# Substitutions in a minibinder against a Flavobacteriales phosphotyrosine protein phosphatase I domain-containing protein

The target was a phosphotyrosine protein phosphatase I domain-containing protein from Flavobacteriales.

Target sequence: MKKILILCTGNSCRSQMADGILKENLPNSFLIKSAGTKPEPVNKYAIKAMNLININISKNESNHINDFDSIIFDYVITVCDNALEICPVFNNAIKHIHKSFRDPAKFKGNLKDTLNFYSEIRDEISLLLIKLIKEDILKEESC

Starting binder sequence: SEEKAKAKLKELEEKYKGKGGDILKYVLEEDDLAEILEAMIDDPYLSDERRAILEEALEYVKEELAQ

The predicted pose of the binder on its target:
């Protein structure tokens, strides 16, 4: 069984959208978890953006990375680029993959532009993760 | 009126319960119903099921606000 951990600071937006996308696109035999160093509730605009594409993350938990100290993950995917936010999780991971995405929670604008930005980030994450699944995660499994 | 529009959207949510109507819960969280509905409908990856529900909702909101 392959184990994937997705990390971001708050585990409220980017990593939650990534969690939903991985769960939608990987077999149920995969264990998928997400966590952060400063966990916050799942962001309401992330929930809305994901619901528009029929993925429900509204009941997802936001976890602290220490909740998974006892688990060795096959993949750890970091989605924010601040090196200080990347804890020394490499001891718990066989493979580390990093791709930063803009923080949509820092966007200032009206309701329409805010939702559109969250959806844009959702789509950027989708493109990366679908490619990663096909070219890396499932390719290695088929070996 | 806006209250009448919200009441109608709550009816639509129940009508489509289990069929994608849950999206209207998130519309009702916002103060500007027309703005959020138009933003959601513009999403290029919006499912056909949710698009139909949101378009029906937008018609009601426009009708009630025109009064």
């Amino acid at each position: 069984m392959k184990k994937i951990l997705i990390l971001c600071t708050g585990n409220s937006c980017r990593s939650q959208m990534a969690d939903g996308i991985l769960k939608e696109n990987l077999p149920n035999s995969f264990l998928i978890k997400s966590a952060g160093t400063k966990p916050e509730p799942v962001n309401k605009y992330a929930i809305k953006a994901m619901n528009l594409i029929n993925i429900n993350i509204s009941k997802n938990e936001s976890n602290h990375i220490n909740d998974f100290d006892s688990i060795i993950f096959d993949y750890v995917i970091t989605v924010c680029d601040n090196a200080l936010e990347i804890c020394p999780v490499f001891n718990n991971a066989i493979k580390h993959i990093h791709k930063s995405f803009r923080d949509p929670a820092k966007f200032k604008g009206n309701l329409k532009d805010t939702l559109n930005f969250y959806s844009e980030i959702r789509d950027e994450i989708s493109l990366l993760l679908i490619k990663l699944i096909k070219e890396d995660i499932l390719k290695e499994e088929s070996c | 009126s806006e209250e009448k529009a919200k009441a109608k959207l709550k009816e639509l949510e129940e009508k489509y319960k289990g069929k994608g109507g849950d999206i209207l819960k998130y519309v009702l969280e916002e103060d500007d119903l027309a703005e959020i509905l138009e933003a959601m409908i513009d999403d290029p990856y919006l499912s056909d099921e949710r698009r139909a529900i949101l378009e029906e909702a937008l018609e009601y909101v426009k009708e009630e606000l025109a009064q």

All structures and binding effects described here were computed, and none were measured.

(1) The candidate with Y26->R and E35->Q was predicted to bind much more weakly than its parent, the starting design. In the parent, binder Y26 on helix 2 lay against target I47, K48 and N51, while binder E35 on helix 3 contacted target L111 and K112. The candidate could not be placed reliably on the target. Both substitutions made the binder more positive near target lysines, a plausible source of repulsion.

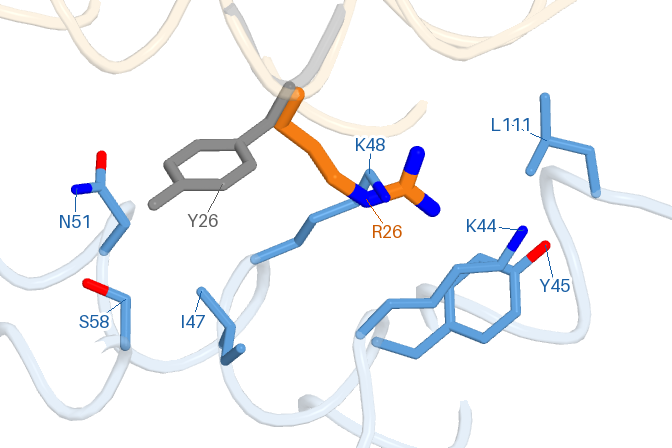
Y26->R laid onto the parent's pose near target I47, K48 and N51, with the old side chain gray, the new one orange and target residues blue. In every panel, a dashed line is a polar contact in that particular model; the text follows the consensus of the predictions, so the two can differ.

(2) Combining E29->N, E30->D and E35->D gave a candidate predicted to bind far more weakly. Binder E29 on helix 2 and E30 in the following loop had both formed salt bridges with target K48. No dependable complex emerged, but asparagine removed one charge, and the shorter aspartates may have fallen short of target K48 and the K112 backbone, to which binder E35 had hydrogen-bonded.

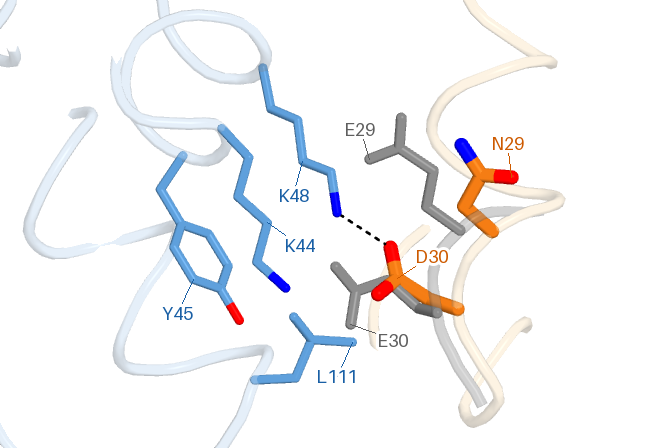
E30->D and E29->N beside target K44, Y45, K48 and L111.

(3) With I23->N, I36->Y and Y45->K, the candidate was predicted to bind much more weakly, and its placement was uncertain. Binder I23 on helix 2 had rested on target N51 and L52, I36 on helix 3 on target L111, and loop residue Y45 on target D123. Lysine could in principle pair with that aspartate, but any benefit may have been outweighed by making one hydrophobic contact polar and another bulkier.

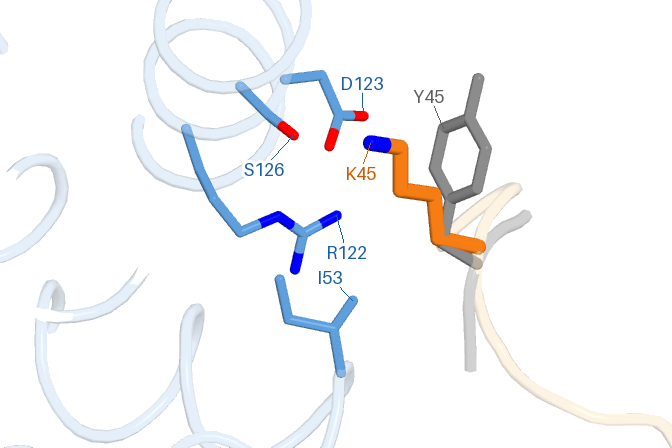
Binder Y45->K near target I53, R122 and D123.

(4) The candidate carrying Y26->F and L46->Y was predicted to bind far more weakly. Phenylalanine kept the ring that had met target I47, K48 and N51, losing only the hydroxyl, whereas tyrosine enlarged a binder loop residue that had sat against target L52. Crowding there was plausible, although without a trustworthy structure or a single substitution, a role for the hydroxyl could not be excluded.

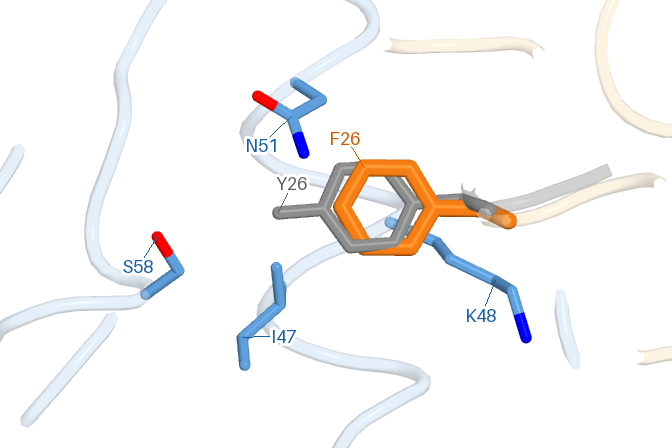
Y26->F with target I47, K48, N51 and S58.

(5) After D22->L and D43->Y, the binder was predicted to bind much more weakly. In the parent, binder D22 on helix 2 hydrogen-bonded to target N51. Binder loop residue D43 touched target L52, hydrogen-bonded to S119 and formed a salt bridge with R122. The new contacts were unresolved, but leucine cannot supply that side-chain hydrogen bond, nor tyrosine the salt bridge.

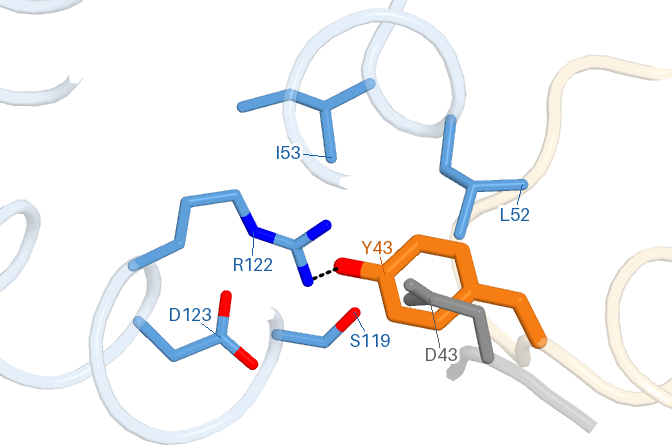
D43->Y among target L52, S119, R122 and D123.

(6) The candidate with I36->W, M40->I and Y45->Q was predicted to bind more weakly, with no well-defined bound position. Binder M40 on helix 3 had lain against target K48 and L52, near the contact between binder I36 and target L111. A large tryptophan and a branched isoleucine may have fitted this surface poorly, while glutamine removed the ring facing target D123.

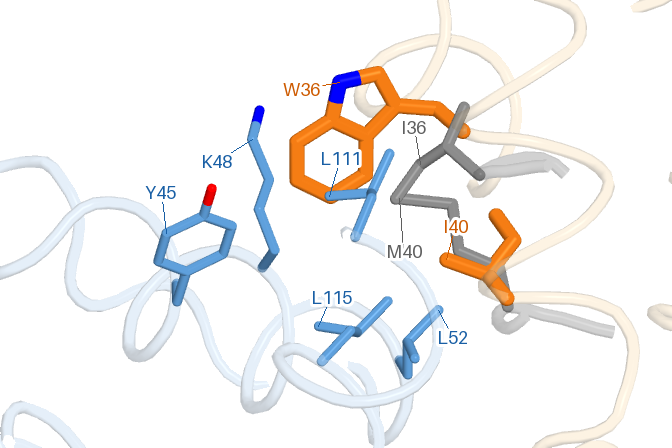
I36->W and M40->I facing target K48, L52, L111 and L115.

(7) With D42->E and L46->I, the candidate was predicted to bind more tightly and became the parent. Binder E42 on helix 3 kept the salt bridge to target K112, and I46 kept the contact with target L52. Longer reach or a better hydrophobic fit may have helped, but the unchanged partners did not explain the gain or show which substitution produced it.

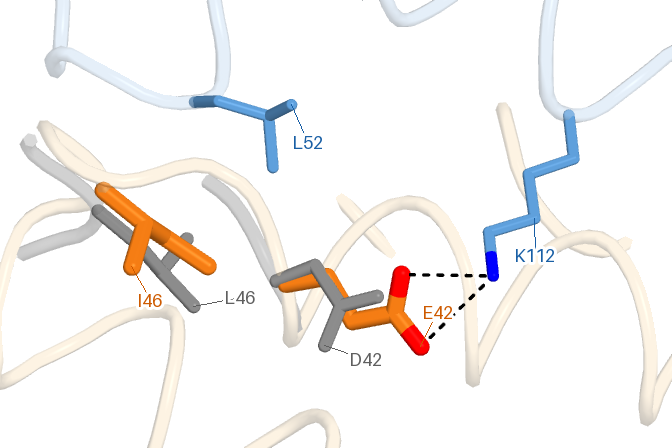
D42->E and L46->I with target K112 and L52.

(8) The candidate bearing E35->K and A39->I was predicted to bind far more weakly than the new parent. On helix 3, binder E35 had contacted target L111 and binder A39 had contacted target K112. No reliable arrangement was found. The charge reversal may have repelled the target lysine, and isoleucine may have been too large for the space that alanine occupied.

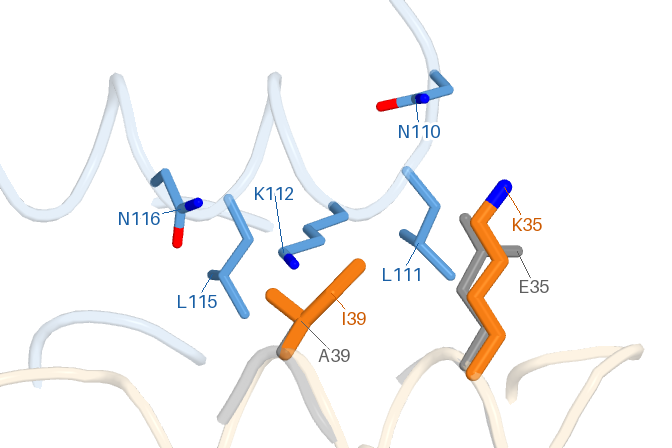
A39->I and E35->K laid onto the parent's pose near target L111, K112 and L115.

(9) Together, D22->E, E30->H and I36->L yielded a candidate predicted to bind much more weakly, in an uncertain orientation. Histidine, largely neutral at physiological pH, would be a poor replacement in the salt bridge from binder E30 to target K48. The other substitutions preserved chemistry but altered shape opposite target N51 and L111, and could also have contributed.

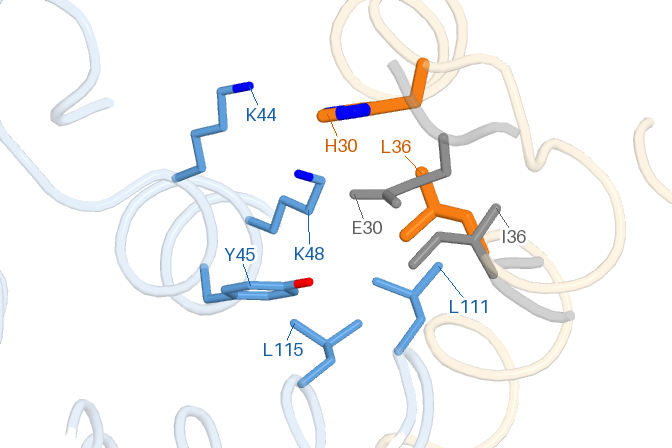
E30->H and I36->L near target K48, L111 and L115.

(10) The candidate with E30->D and I46->L was predicted to bind far more weakly and lacked a credible bound structure. Leucine had already been accommodated against target L52 in the starting design, so suspicion fell mainly on the shortened acid. Binder E30 had reached both target K48 and L111, which suggested that its length mattered as well as its charge, though the substitution was not isolated.

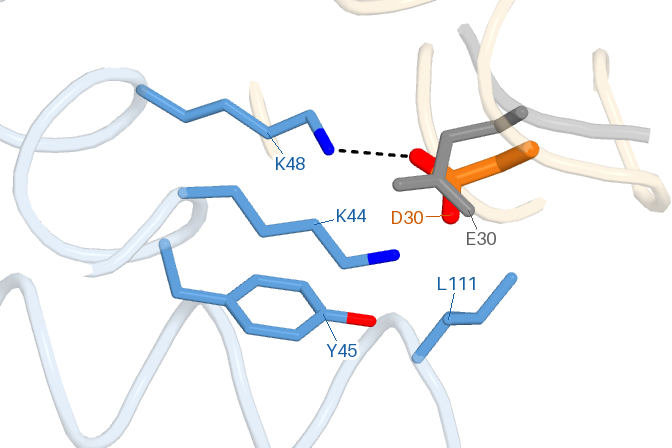
E30->D beside target K44, Y45, K48 and L111.

(11) With E35->V, A39->Q and R50->L, the binder was predicted to bind much more weakly. Binder R50 on helix 4 had hydrogen-bonded to target N51, its backbone and N54, none of which a leucine side chain can do. The candidate's geometry was unresolved, and losing an acid and adding bulk beside target L111 and K112 may have added to the cost.

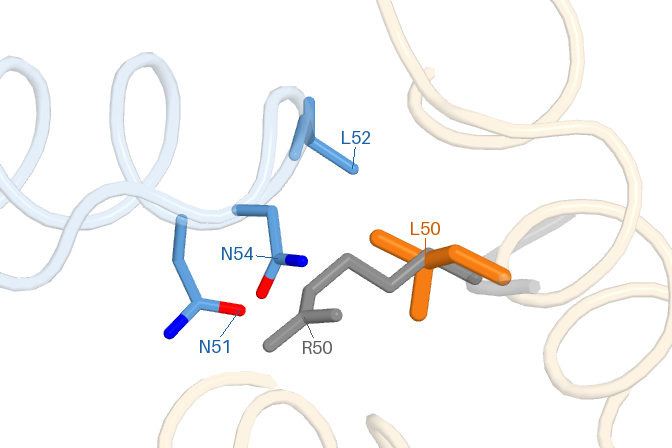
R50->L laid onto the parent's pose beside target N51, L52 and N54.

(12) The candidate combining I23->V, A39->G and Y45->F was predicted to bind more tightly, and all three substitutions were carried forward. Binder V23 only grazed target N51 and L52, G39 made marginal contact with target K112, L115 and N116, and F45 remained against target D123. Binder E42 gained packing against target K112 and a hydrogen bond to N116. Smaller side chains may have let the helices settle differently, but no single substitution could be credited.

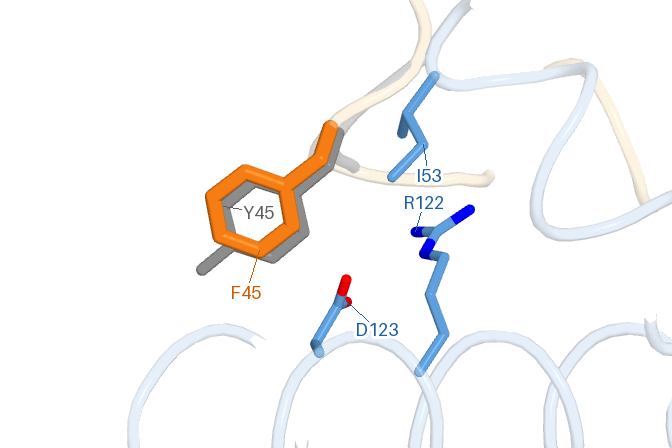
Binder Y45->F with target I53, R122 and D123.

(13) After V23->A and R50->N, the candidate was predicted to bind more weakly. Binder N50 hydrogen-bonded to target N54 and the backbone of N51 and L52, but lacked the packing that arginine had provided. Binder A23 no longer reached target L52, and D22 lost its hydrogen bond to target N51. Shortening both side chains probably left this patch less well covered.

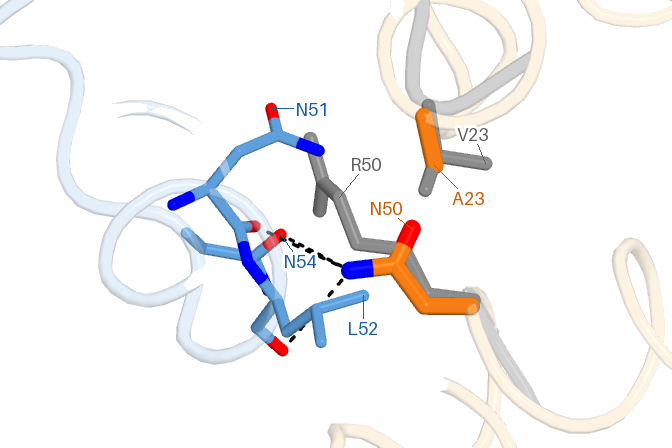
R50->N and V23->A around target N51, L52 and N54.

(14) The candidate with S47->M and R50->K was predicted to bind more tightly and replaced the parent. In the binder loop, M47 kept the backbone-to-backbone hydrogen bond with target L52 and added packing against I53 and N54. Binder K50 lost arginine's packing but preserved the hydrogen bonds to target N51 and N54, and E35 gained contact with target N110. The surface covered by methionine was a plausible, unisolated source of the gain.

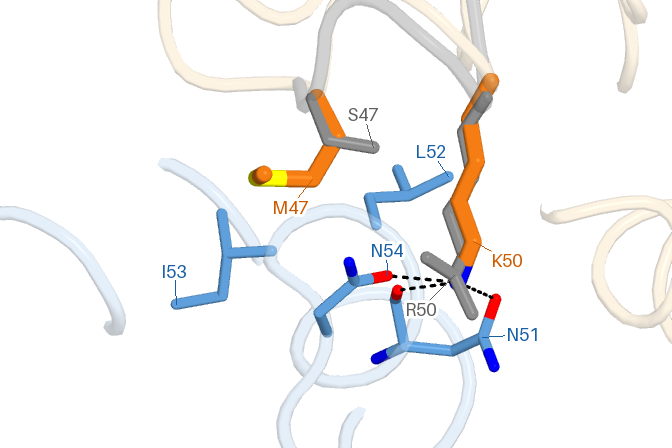
R50->K and S47->M alongside target N51, L52, I53 and N54.

(15) With F45->L and K50->R, the candidate was predicted to bind more weakly. Binder L45 still touched target D123, and R50 regained its packing against target N51, L52 and N54, but binder M47 lost contact with N54. Arginine may have competed with methionine for that residue, or leucine may have replaced the aromatic ring poorly.

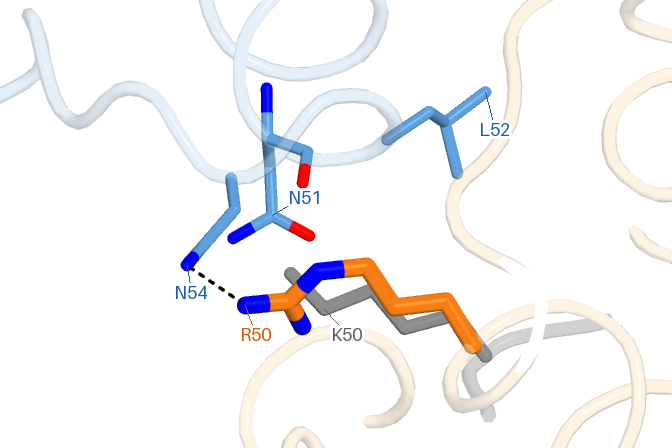
K50->R next to target N51, L52 and N54.

(16) The candidate carrying I36->E, E42->D and F45->H was predicted to bind more weakly. Binder E36 formed a salt bridge with target K48, H45 hydrogen-bonded to target D123, and D42 still paired with target K112. However, position 36 lost contact with target L115, while K48 lost its salt bridge to binder E29 and its packing against E30. The new acid apparently diverted an already engaged lysine at the expense of hydrophobic contact.

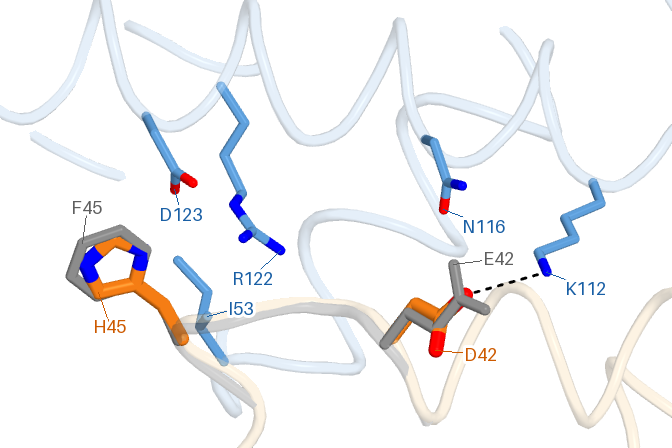
F45->H and E42->D near target K112, N116, R122 and D123.

(17) Pairing I36->N with I46->Y gave a candidate predicted to bind much more weakly, with no settled placement. The binder's isoleucines had covered target leucines, L111 and L115 from position 36 and L52 from position 46. Asparagine was probably too polar for the first site, and tyrosine may have crowded the second, consistent with candidate 4.

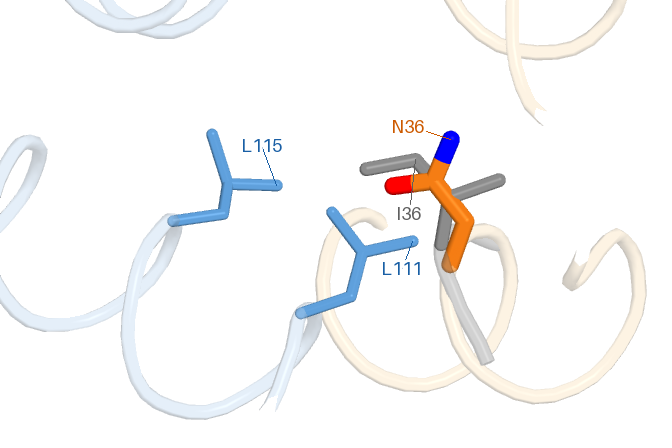
I36->N laid onto the parent's pose opposite target L111 and L115.

(18) The candidate with V23->K and M40->D was predicted to bind far more weakly and could not be positioned with confidence. Binder M40 had spanned target K48, L52 and L115, while V23 lay at the edge of target N51 and L52. Burying charges against leucines would be costly, and aspartate, a poor helix former, may also have destabilized helix 3.

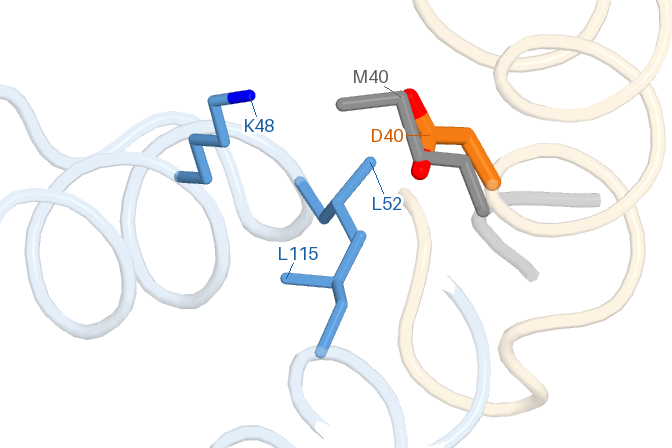
M40->D facing target K48, L52 and L115.

Candidate 14 was the best design overall and was predicted to bind much more tightly than the starting design, with a confidently modelled interface. It carried I23->V, A39->G, D42->E, Y45->F, L46->I, S47->M and R50->K.

Final binder sequence: SEEKAKAKLKELEEKYKGKGGDVLKYVLEEDDLAEILEGMIEDPFIMDEKRAILEEALEYVKEELAQ

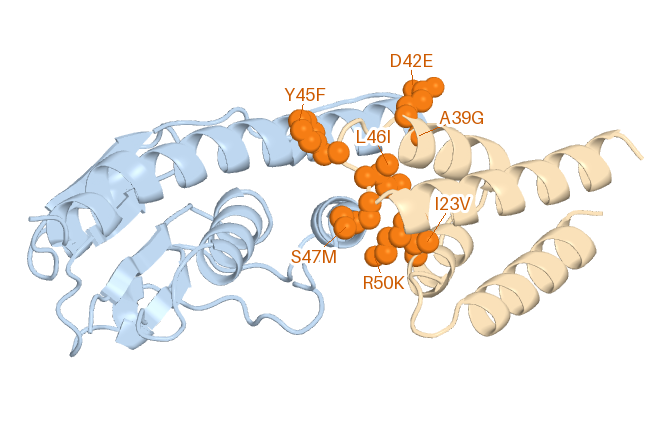
The whole final complex, with the target pale blue, the binder pale orange and side chains that differ from the start as orange spheres.

Because substitutions always came in groups, the preferences at individual positions were inferred. The predictions favored a hydrophobic center, with binder I36, M40 and I46 covering target L52, L111 and L115, extended by methionine at binder position 47 against target I53 and N54. Aromatic rings flanked it, binder Y26 against target I47, K48 and N51, and binder F45 against target D123. Small residues suited binder position 39, and valine sufficed at 23.

Around this center, the predictions favored acids facing the target's basic residues: binder E29 and E30 for K48, E35 and E42 near K112, and D43 for R122. Target N51 and N54 called for hydrogen-bonding partners, supplied by binder D22 for the former and by a long donor at position 50 for both, with lysine used alongside M47. The changes to avoid, by these predictions, were removing or shortening those acids, placing polar or large aromatic residues in the hydrophobic center, enlarging position 39, and putting a short or nonpolar side chain at position 50.